# Reading substitutions in a minibinder against GlnR

Target, the HTH-type transcriptional regulator GlnR from Bacillaceae: MKSDIPRKQACFPIRVVMDMTSLSARQIRYYEEQGLIKPSRNEGNQRMFSLDDIEKFIEIKSLIKQGVNIAGVKAIFAARQEEEMNHKDY

Starting binder, 83 residues: DEEKIKQFKLLFAFLVELIEKSDNIKIELAKKILKFLKKNVKDLPKEVKEEFRPYVRRLIEKFPNSPELQKELKELKKEVFDN

Structure prediction before any mutation:
């Protein structure tokens, strides 16, 4: 069965993401600038985030709390994405 | 407002899924979603709140035991069922 939840649908404005993640707007924009999150824009040019984005913010927070710096977070995500592609291809 | 209703439908469905999977990291996200829903649901029209009653029942049945979050669930139930 395919997912019943459109996890990639960008329908959450930054205020909702702040509530869900306990991140400040500055932190959210910083992670976007670092290329970790790529939000869509609505008709009013406001950032819109998906459920997948919210989950990714939570993972970023967890890694930072464990003492991983931003470069390390990027490397972990890149390694996971590469590992997933290699596993799936095999 | 249709955008807000869409957000709530997605969050309710997602919350049920997170609780059913019992992932520790996702359990903390589930707690934050619950608090957001409880805080903001009273702004919704009564007819829309009624659409969420089945989700609230499932949450109460399945949500992990936590006195703090059980209080939040009871308050959410009151808001969604109390007209």

The binder lays helices 1 and 2 across a largely hydrophobic site formed by target I5, P6, F12, V16, M20, L51, I54 and I58, with charges supplied by target R7, D19 and E55. All structures and binding effects here are computed; none of these binders has been made or assayed.

Each mutant is compared with the working design, the best so far, which is initially the starting binder. Residues belong to the binder unless marked as the target's.

## Mutant 1

E3 grazes target C11 and M48, and L11 rests on target F12 and M20. F14 lies against target I5, L51 and E55, while F36 covers target V16, D19 and M20. In which direction do E3Y, L11V, F14R and F36L push binding?

Result: Sharply downward, by prediction, with no reliable bound arrangement. Shrinking two hydrophobic side chains while placing a charge near target L51 may spoil the fit.

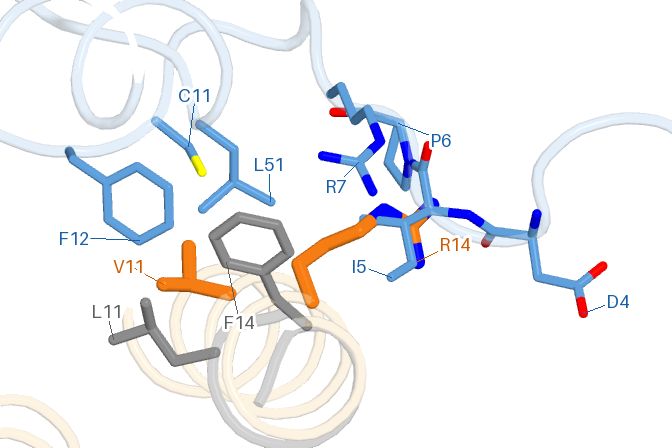
F14R and L11V, overlaid on the earlier pose near target I5, F12 and L51, with old side chains gray, new ones orange and target residues blue. Dashes in these pictures mark polar contacts in a single prediction; the text follows the consensus of the predictions, so the two can differ.

## Mutant 2

A13, F14 and E17 in helix 1 all touch target I5, and E17 forms a salt bridge with target R7. If we introduce A13N, F14L and E17N, should we expect improvement?

Result: No, expect a steep decline. The binder cannot be placed with confidence. Neutral asparagine cannot preserve the salt bridge, and it probably suits the nonpolar target I5 poorly.

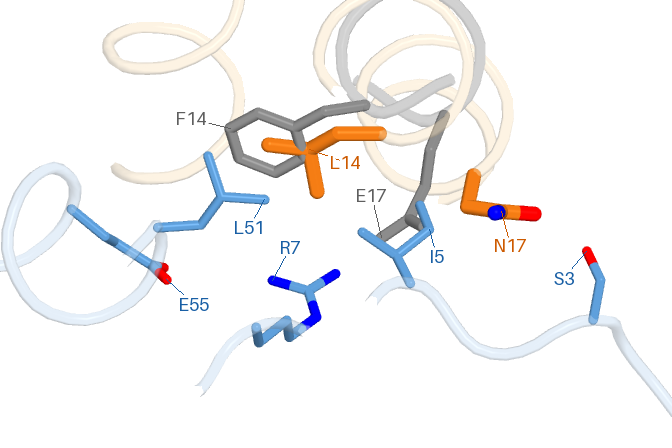
F14L and E17N beside target I5, R7 and L51.

## Mutant 3

A13 and F14 share target I5, while I33 in helix 2 meets target M20. Should A13F, F14Y and I33L go into affinity maturation?

Result: No; they seem to undermine predicted binding severely, leaving no dependable pose. An extra ring and a hydroxyl may crowd helix 1 against the target.

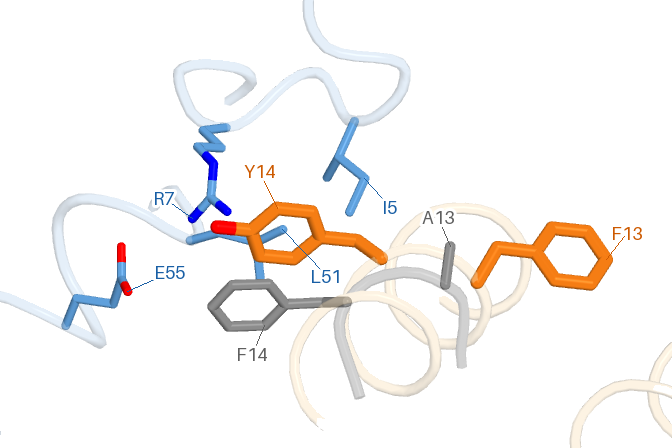
F14Y and A13F, overlaid on the earlier pose near target I5, L51 and E55.

## Mutant 4

L10 nestles against target P6 and F12, and F14 against target L51. K32 touches target M20 and hydrogen-bonds to target S22. Is the L10R, F14L, K32A variant a stronger binder than the working design?

Result: No, it is predicted to be far weaker, and its placement is uncertain. Arginine on a nonpolar patch may cost more than is gained by removing the K32 charge near target K61.

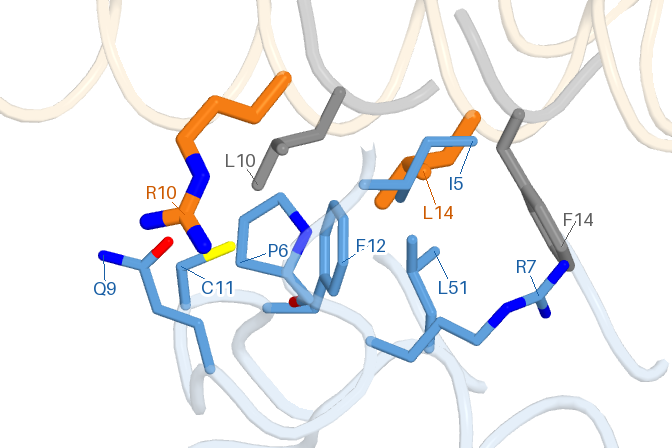
F14L and L10R, overlaid on the earlier pose near target P6, F12 and L51.

## Mutant 5

L10, F14 and F36 contact target F12, L51 and V16, respectively. Do L10M, F14L and F36A make the binder stickier?

Result: No, it is modelled as much less sticky, without a convincing complex. All three positions stay nonpolar, so shape may matter, particularly the broad ring lost at 36.

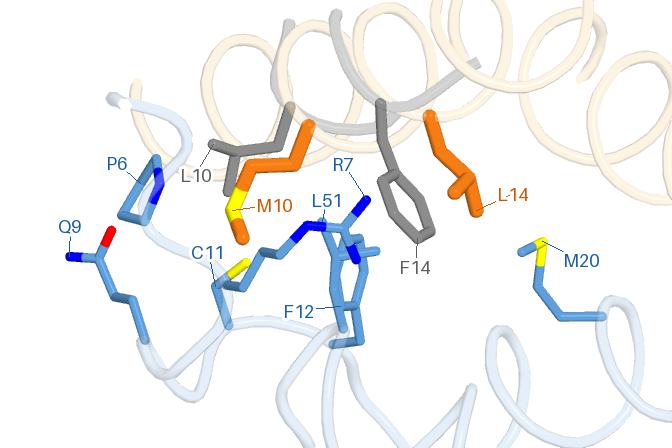
L10M and F14L beside target P6, F12 and L51.

## Mutant 6

L10 and F14 cover target F12 and L51, E17 pairs with target R7, and I33 touches target M20. Which way do L10F, F14G, E17R and I33F move binding?

Result: Far downward in the prediction, with no trustworthy pose. Arginine could repel target R7, and glycine could loosen helix 1.

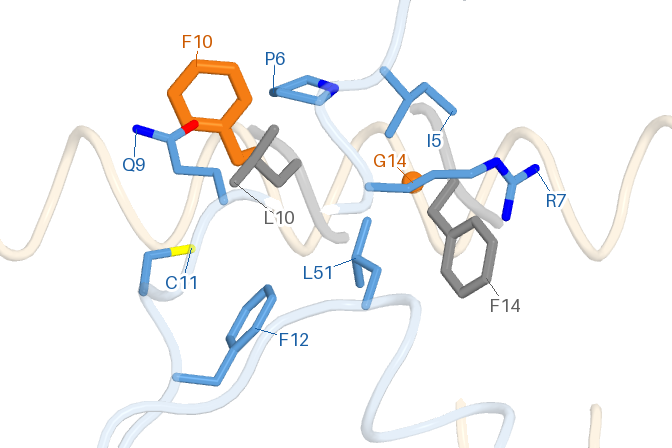
L10F and F14G, overlaid on the earlier pose near target P6, F12 and L51.

## Mutant 7

K6 brushes target Q9, F14 spans target I5, L51 and E55, and I33 and F36 share target M20. Should we expect K6A, F14M, I33V and F36Y to improve the binder?

Result: No, expect a decline. Y36 preserves the old ring's contacts, but M14 keeps only target L51, V33 scarcely reaches target M20, and A6 has no steady partner. K32 also loses its hydrogen bond to target S22. Thinner packing may contribute, though no single substitution can be blamed.

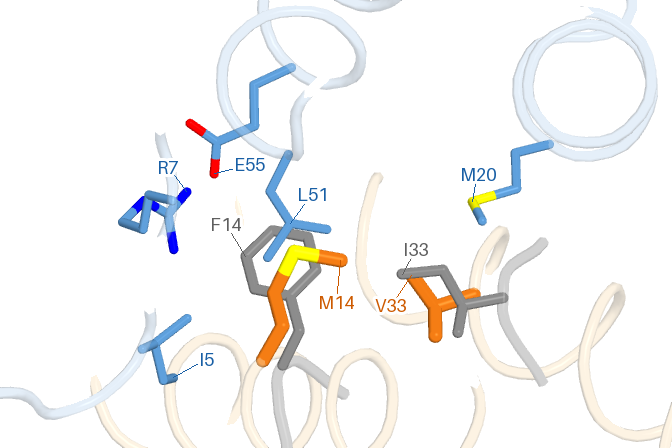
F14M and I33V beside target M20 and L51.

## Mutant 8

Q7 hydrogen-bonds to the backbone of target C11 and leans on target F12. K32, I33 and F36 gather around target M20. Do Q7W, K32W, I33M and F36R belong in affinity maturation?

Result: No; predicted binding drops heavily, and no clear docking emerges. Tryptophan may not reproduce the glutamine's hydrogen bond, and arginine is probably a poor cover for target V16 and M20.

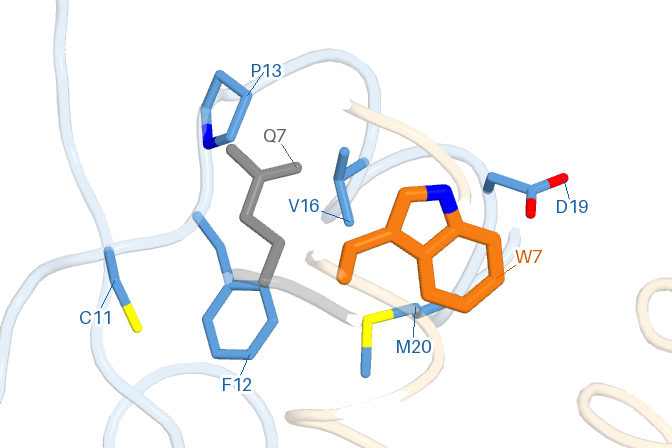
Q7W beside target C11, F12 and P13.

## Mutant 9

L10 touches target P6 and F12, while F14 and K26 both reach target E55, the lysine through a salt bridge. Does the L10V, F14G, K26S variant bind more strongly than the working design?

Result: No, its computed binding is far weaker, with the pose unresolved. Serine gives up the charge pair and glycine may destabilize the helix, so the valine's own effect is hidden.

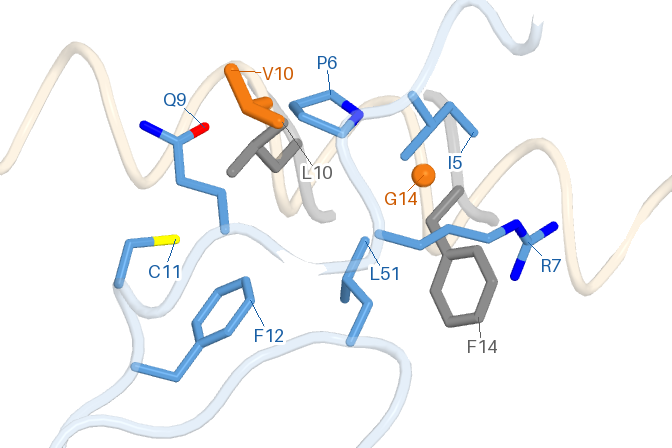
L10V and F14G, overlaid on the earlier pose near target P6, F12 and L51.

## Mutant 10

E3 and K6 skim target C11 and Q9, respectively, while L10 and F14 sit on target F12 and L51. Do E3D, K6R, L10E and F14M make the binder stickier?

Result: No, far less sticky by prediction, and it finds no reliable position. The first two substitutions conserve charge, so burying glutamate beside target F12 is a likelier problem.

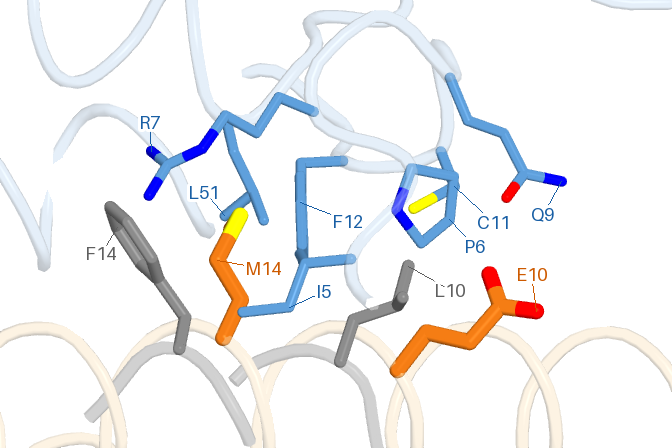
F14M and L10E, overlaid on the earlier pose near target P6, F12 and L51.

## Mutant 11

In helix 2, I25 grazes target I58, F36 covers target V16, D19 and M20, and K39 has no lasting contact. In which direction do I25P, F36D and K39L push binding?

Result: Downward, as modelled. D36 still touches target M20 but brings a like charge near target D19. P25 and L39 make no steady contact, and K26 loses its salt bridge to target E55. Repulsion and the missing ring plausibly contribute.

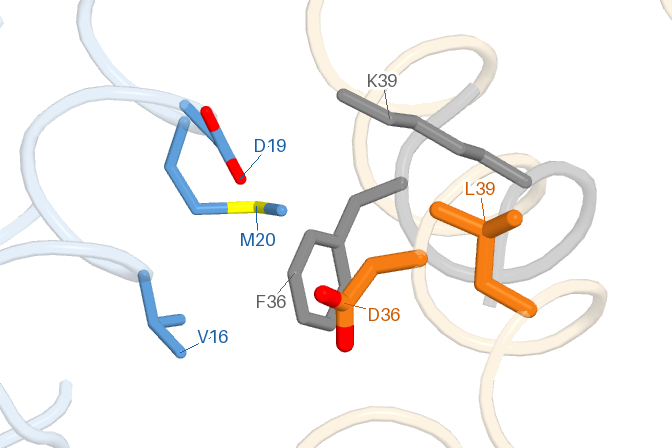
F36D and K39L with target V16, D19 and M20.

## Mutant 12

L10 rests on target P6 and F12, and F36 on target V16, D19 and M20. N24 in helix 2 and V80 in helix 4 lack steady target contacts. If we introduce L10V, N24P, F36W and V80I, should we expect improvement?

Result: Yes, improvement is expected. V10 keeps both partners and adds target L51, while W36 covers target V16 and M20. K6 gains target C11, and L29 trades target I58 for target M20.

A compact valine may let helix 1 settle closer, while tryptophan offers a broader nonpolar face. P24 and I80 stay off the interface but could affect the fold. All four substitutions enter the working design.

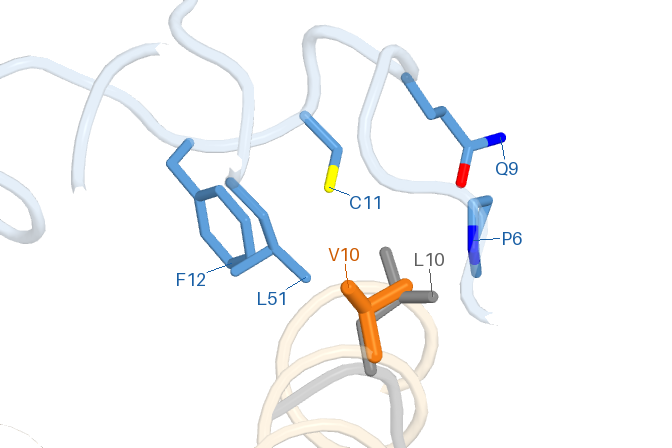
L10V beside target P6, F12 and L51.

## Mutant 13

Q7 hydrogen-bonds to target C11, V10 and F14 share target L51, and I33 meets target M20. Is the Q7Y, V10F, F14W, I33F variant stronger than the working design?

Result: No, it is predicted to be much weaker. W14 hydrogen-bonds to target E55, and F33 spreads onto target F12, L51 and I54. However, Y7 loses the backbone hydrogen bond, and F10 leaves target F12 and L51. The bulky rings may hold the helices in a poorer fit despite their new contacts.

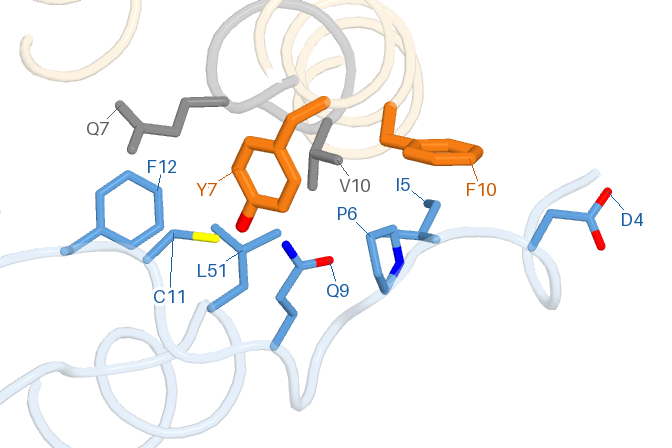
Q7Y and V10F near target P6, C11 and F12, with the old binder overlaid on the new pose.

## Mutant 14

Along helix 1, K6 touches target Q9 and C11, Q7 and L11 share target F12, and A13 meets target I5. Do K6M, Q7R, L11V and A13L make the binder stickier?

Result: No, it is computed to be much less sticky. M6 loses target Q9, but R7 retains the backbone hydrogen bond to target C11, V11 touches target F12 and M20, and L13 keeps target I5. These contacts do not explain so large a drop.

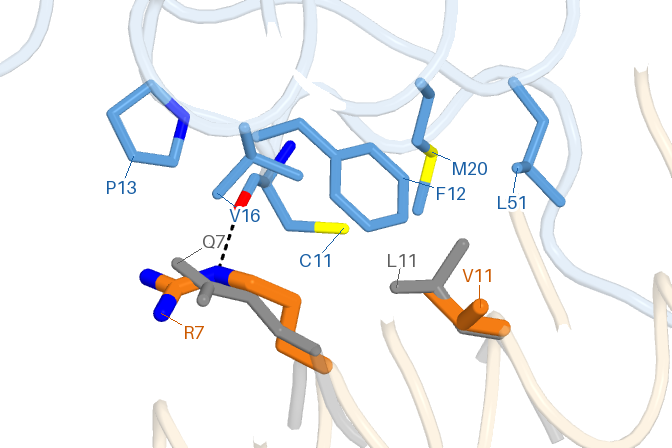
Q7R and L11V beside target C11, F12 and M20.

## Mutant 15

A13 and E17 touch target I5, F14 lies on target L51 and E55, and L29 bridges target M20 and I54. Is the binder stickier with A13M, F14A, E17D and L29V?

Result: No, predicted binding falls steeply, and the binder shifts. A14 touches target I5 and L51, M13 makes only glancing contact, and D17 keeps the salt bridge to target R7. V29 moves to target E55 and I58, while K32 loses target M20 and S22. Poorer seating of helix 2 may be responsible.

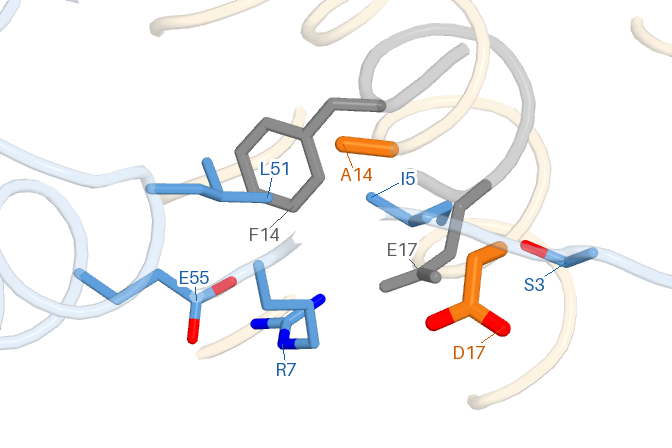
F14A and E17D beside target I5, R7 and L51.

## Mutant 16

K6 contacts target Q9 and C11, and K21 sits near the like charge of target R7. K32 and W36 share target M20. Where do K6T, K21Y, K32W and W36L send binding?

Result: Far downward, by prediction, with no credible bound arrangement. Any relief from repulsion may be outweighed by a smaller side chain at 36 and a bulky one at 32.

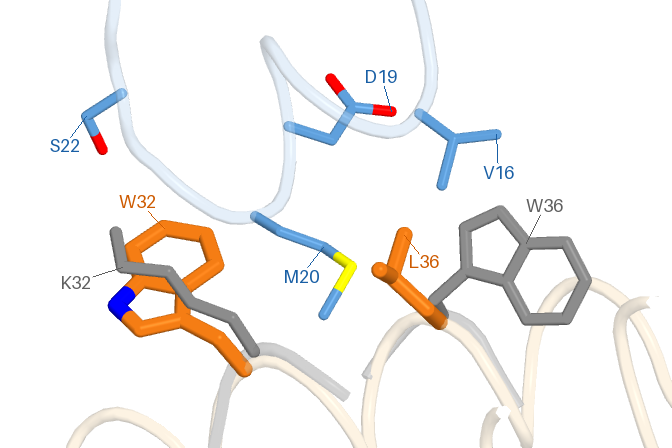
W36L and K32W beside target V16, M20 and S22.

## Mutant 17

A13 touches target I5, E17 pairs with target R7, and L29 rests on target M20 and I54. Should we expect A13E, E17D and L29R to improve the binder?

Result: No, expect a large decline. E13 and D17 only skim the target, the salt bridge to target R7 disappears, and R29 lies on target E55 and I58. Charges at 13 and 29 probably suit the former nonpolar partners poorly.

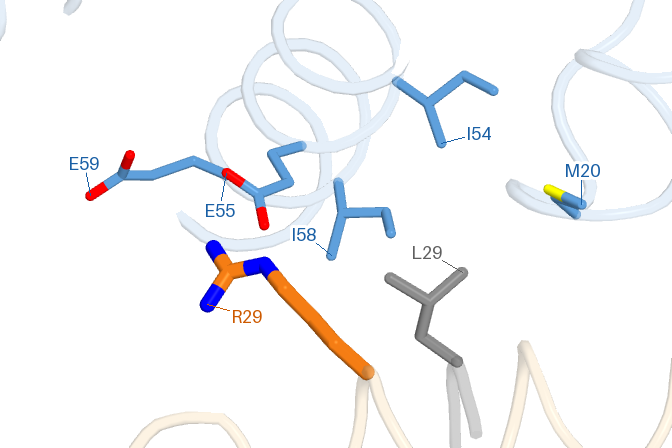
L29R with target M20, I54, E55 and I58.

## Mutant 18

F14 lies against target L51 and E55, I33 touches target M20, and V56 in helix 3 has no steady target contact. Should F14A, I33A and V56A go into affinity maturation?

Result: Yes; they seem to boost predicted binding, and all three join the working design. A14 only brushes target P6 and L51, A33 grazes target M20, and A56 stays off the interface. The binder shifts, bringing Q7 against target C11, V10 against target Q9 and L11 against target L51.

Less bulk may let neighboring residues seat better, with alanine supporting the helix as glycine would not. F14A also appears in mutant 15, so the accompanying substitutions evidently matter.

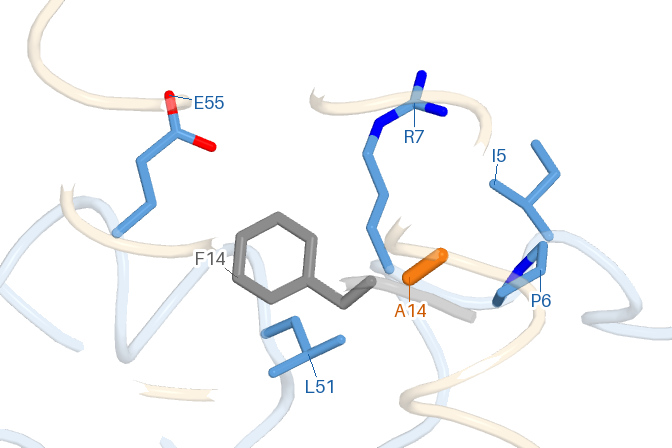
F14A beside target P6, L51 and E55.

## The final design

Mutant 18 is the best overall, with predicted binding far better than the starting binder's. It carries L10V, F14A, N24P, I33A, F36W, V56A and V80I.

Final sequence: DEEKIKQFKVLFAALVELIEKSDPIKIELAKKALKWLKKNVKDLPKEVKEEFRPYARRLIEKFPNSPELQKELKELKKEIFDN

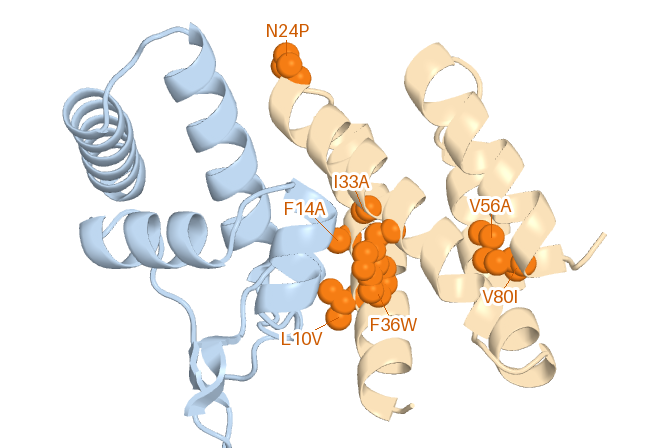
The whole final complex, with the target pale blue, the binder pale orange and side chains that differ from the start as orange spheres.

## What GlnR wants from a binder

The final interface is modelled with confidence, but every mutant combines substitutions, so preferences at single positions are inferences.

On helix 1, the predictions favor glutamine at 7 to hydrogen-bond to the target C11 backbone, and modest aliphatic side chains, V10 and L11, around target P6, F12 and L51. A small A13 fits against target P6.

On helix 2, they favor nonpolar I25 and L29 along the target helix bearing I54 and I58, and a broad aromatic, W36, over target V16, D19 and M20. Salt bridges border this packing: E17 with target R7, K26 with target E55 and K39 with target D19. Alanines at 14 and 33, introduced together with V56A, appear to leave room for these contacts.

The predictions disfavor combinations that put charge at 10, 29 or 36, remove the ring at 36, replace E17, place glycine at 14 or crowd the interface with additional aromatics. They reward a good fit of both helices over sheer side-chain bulk.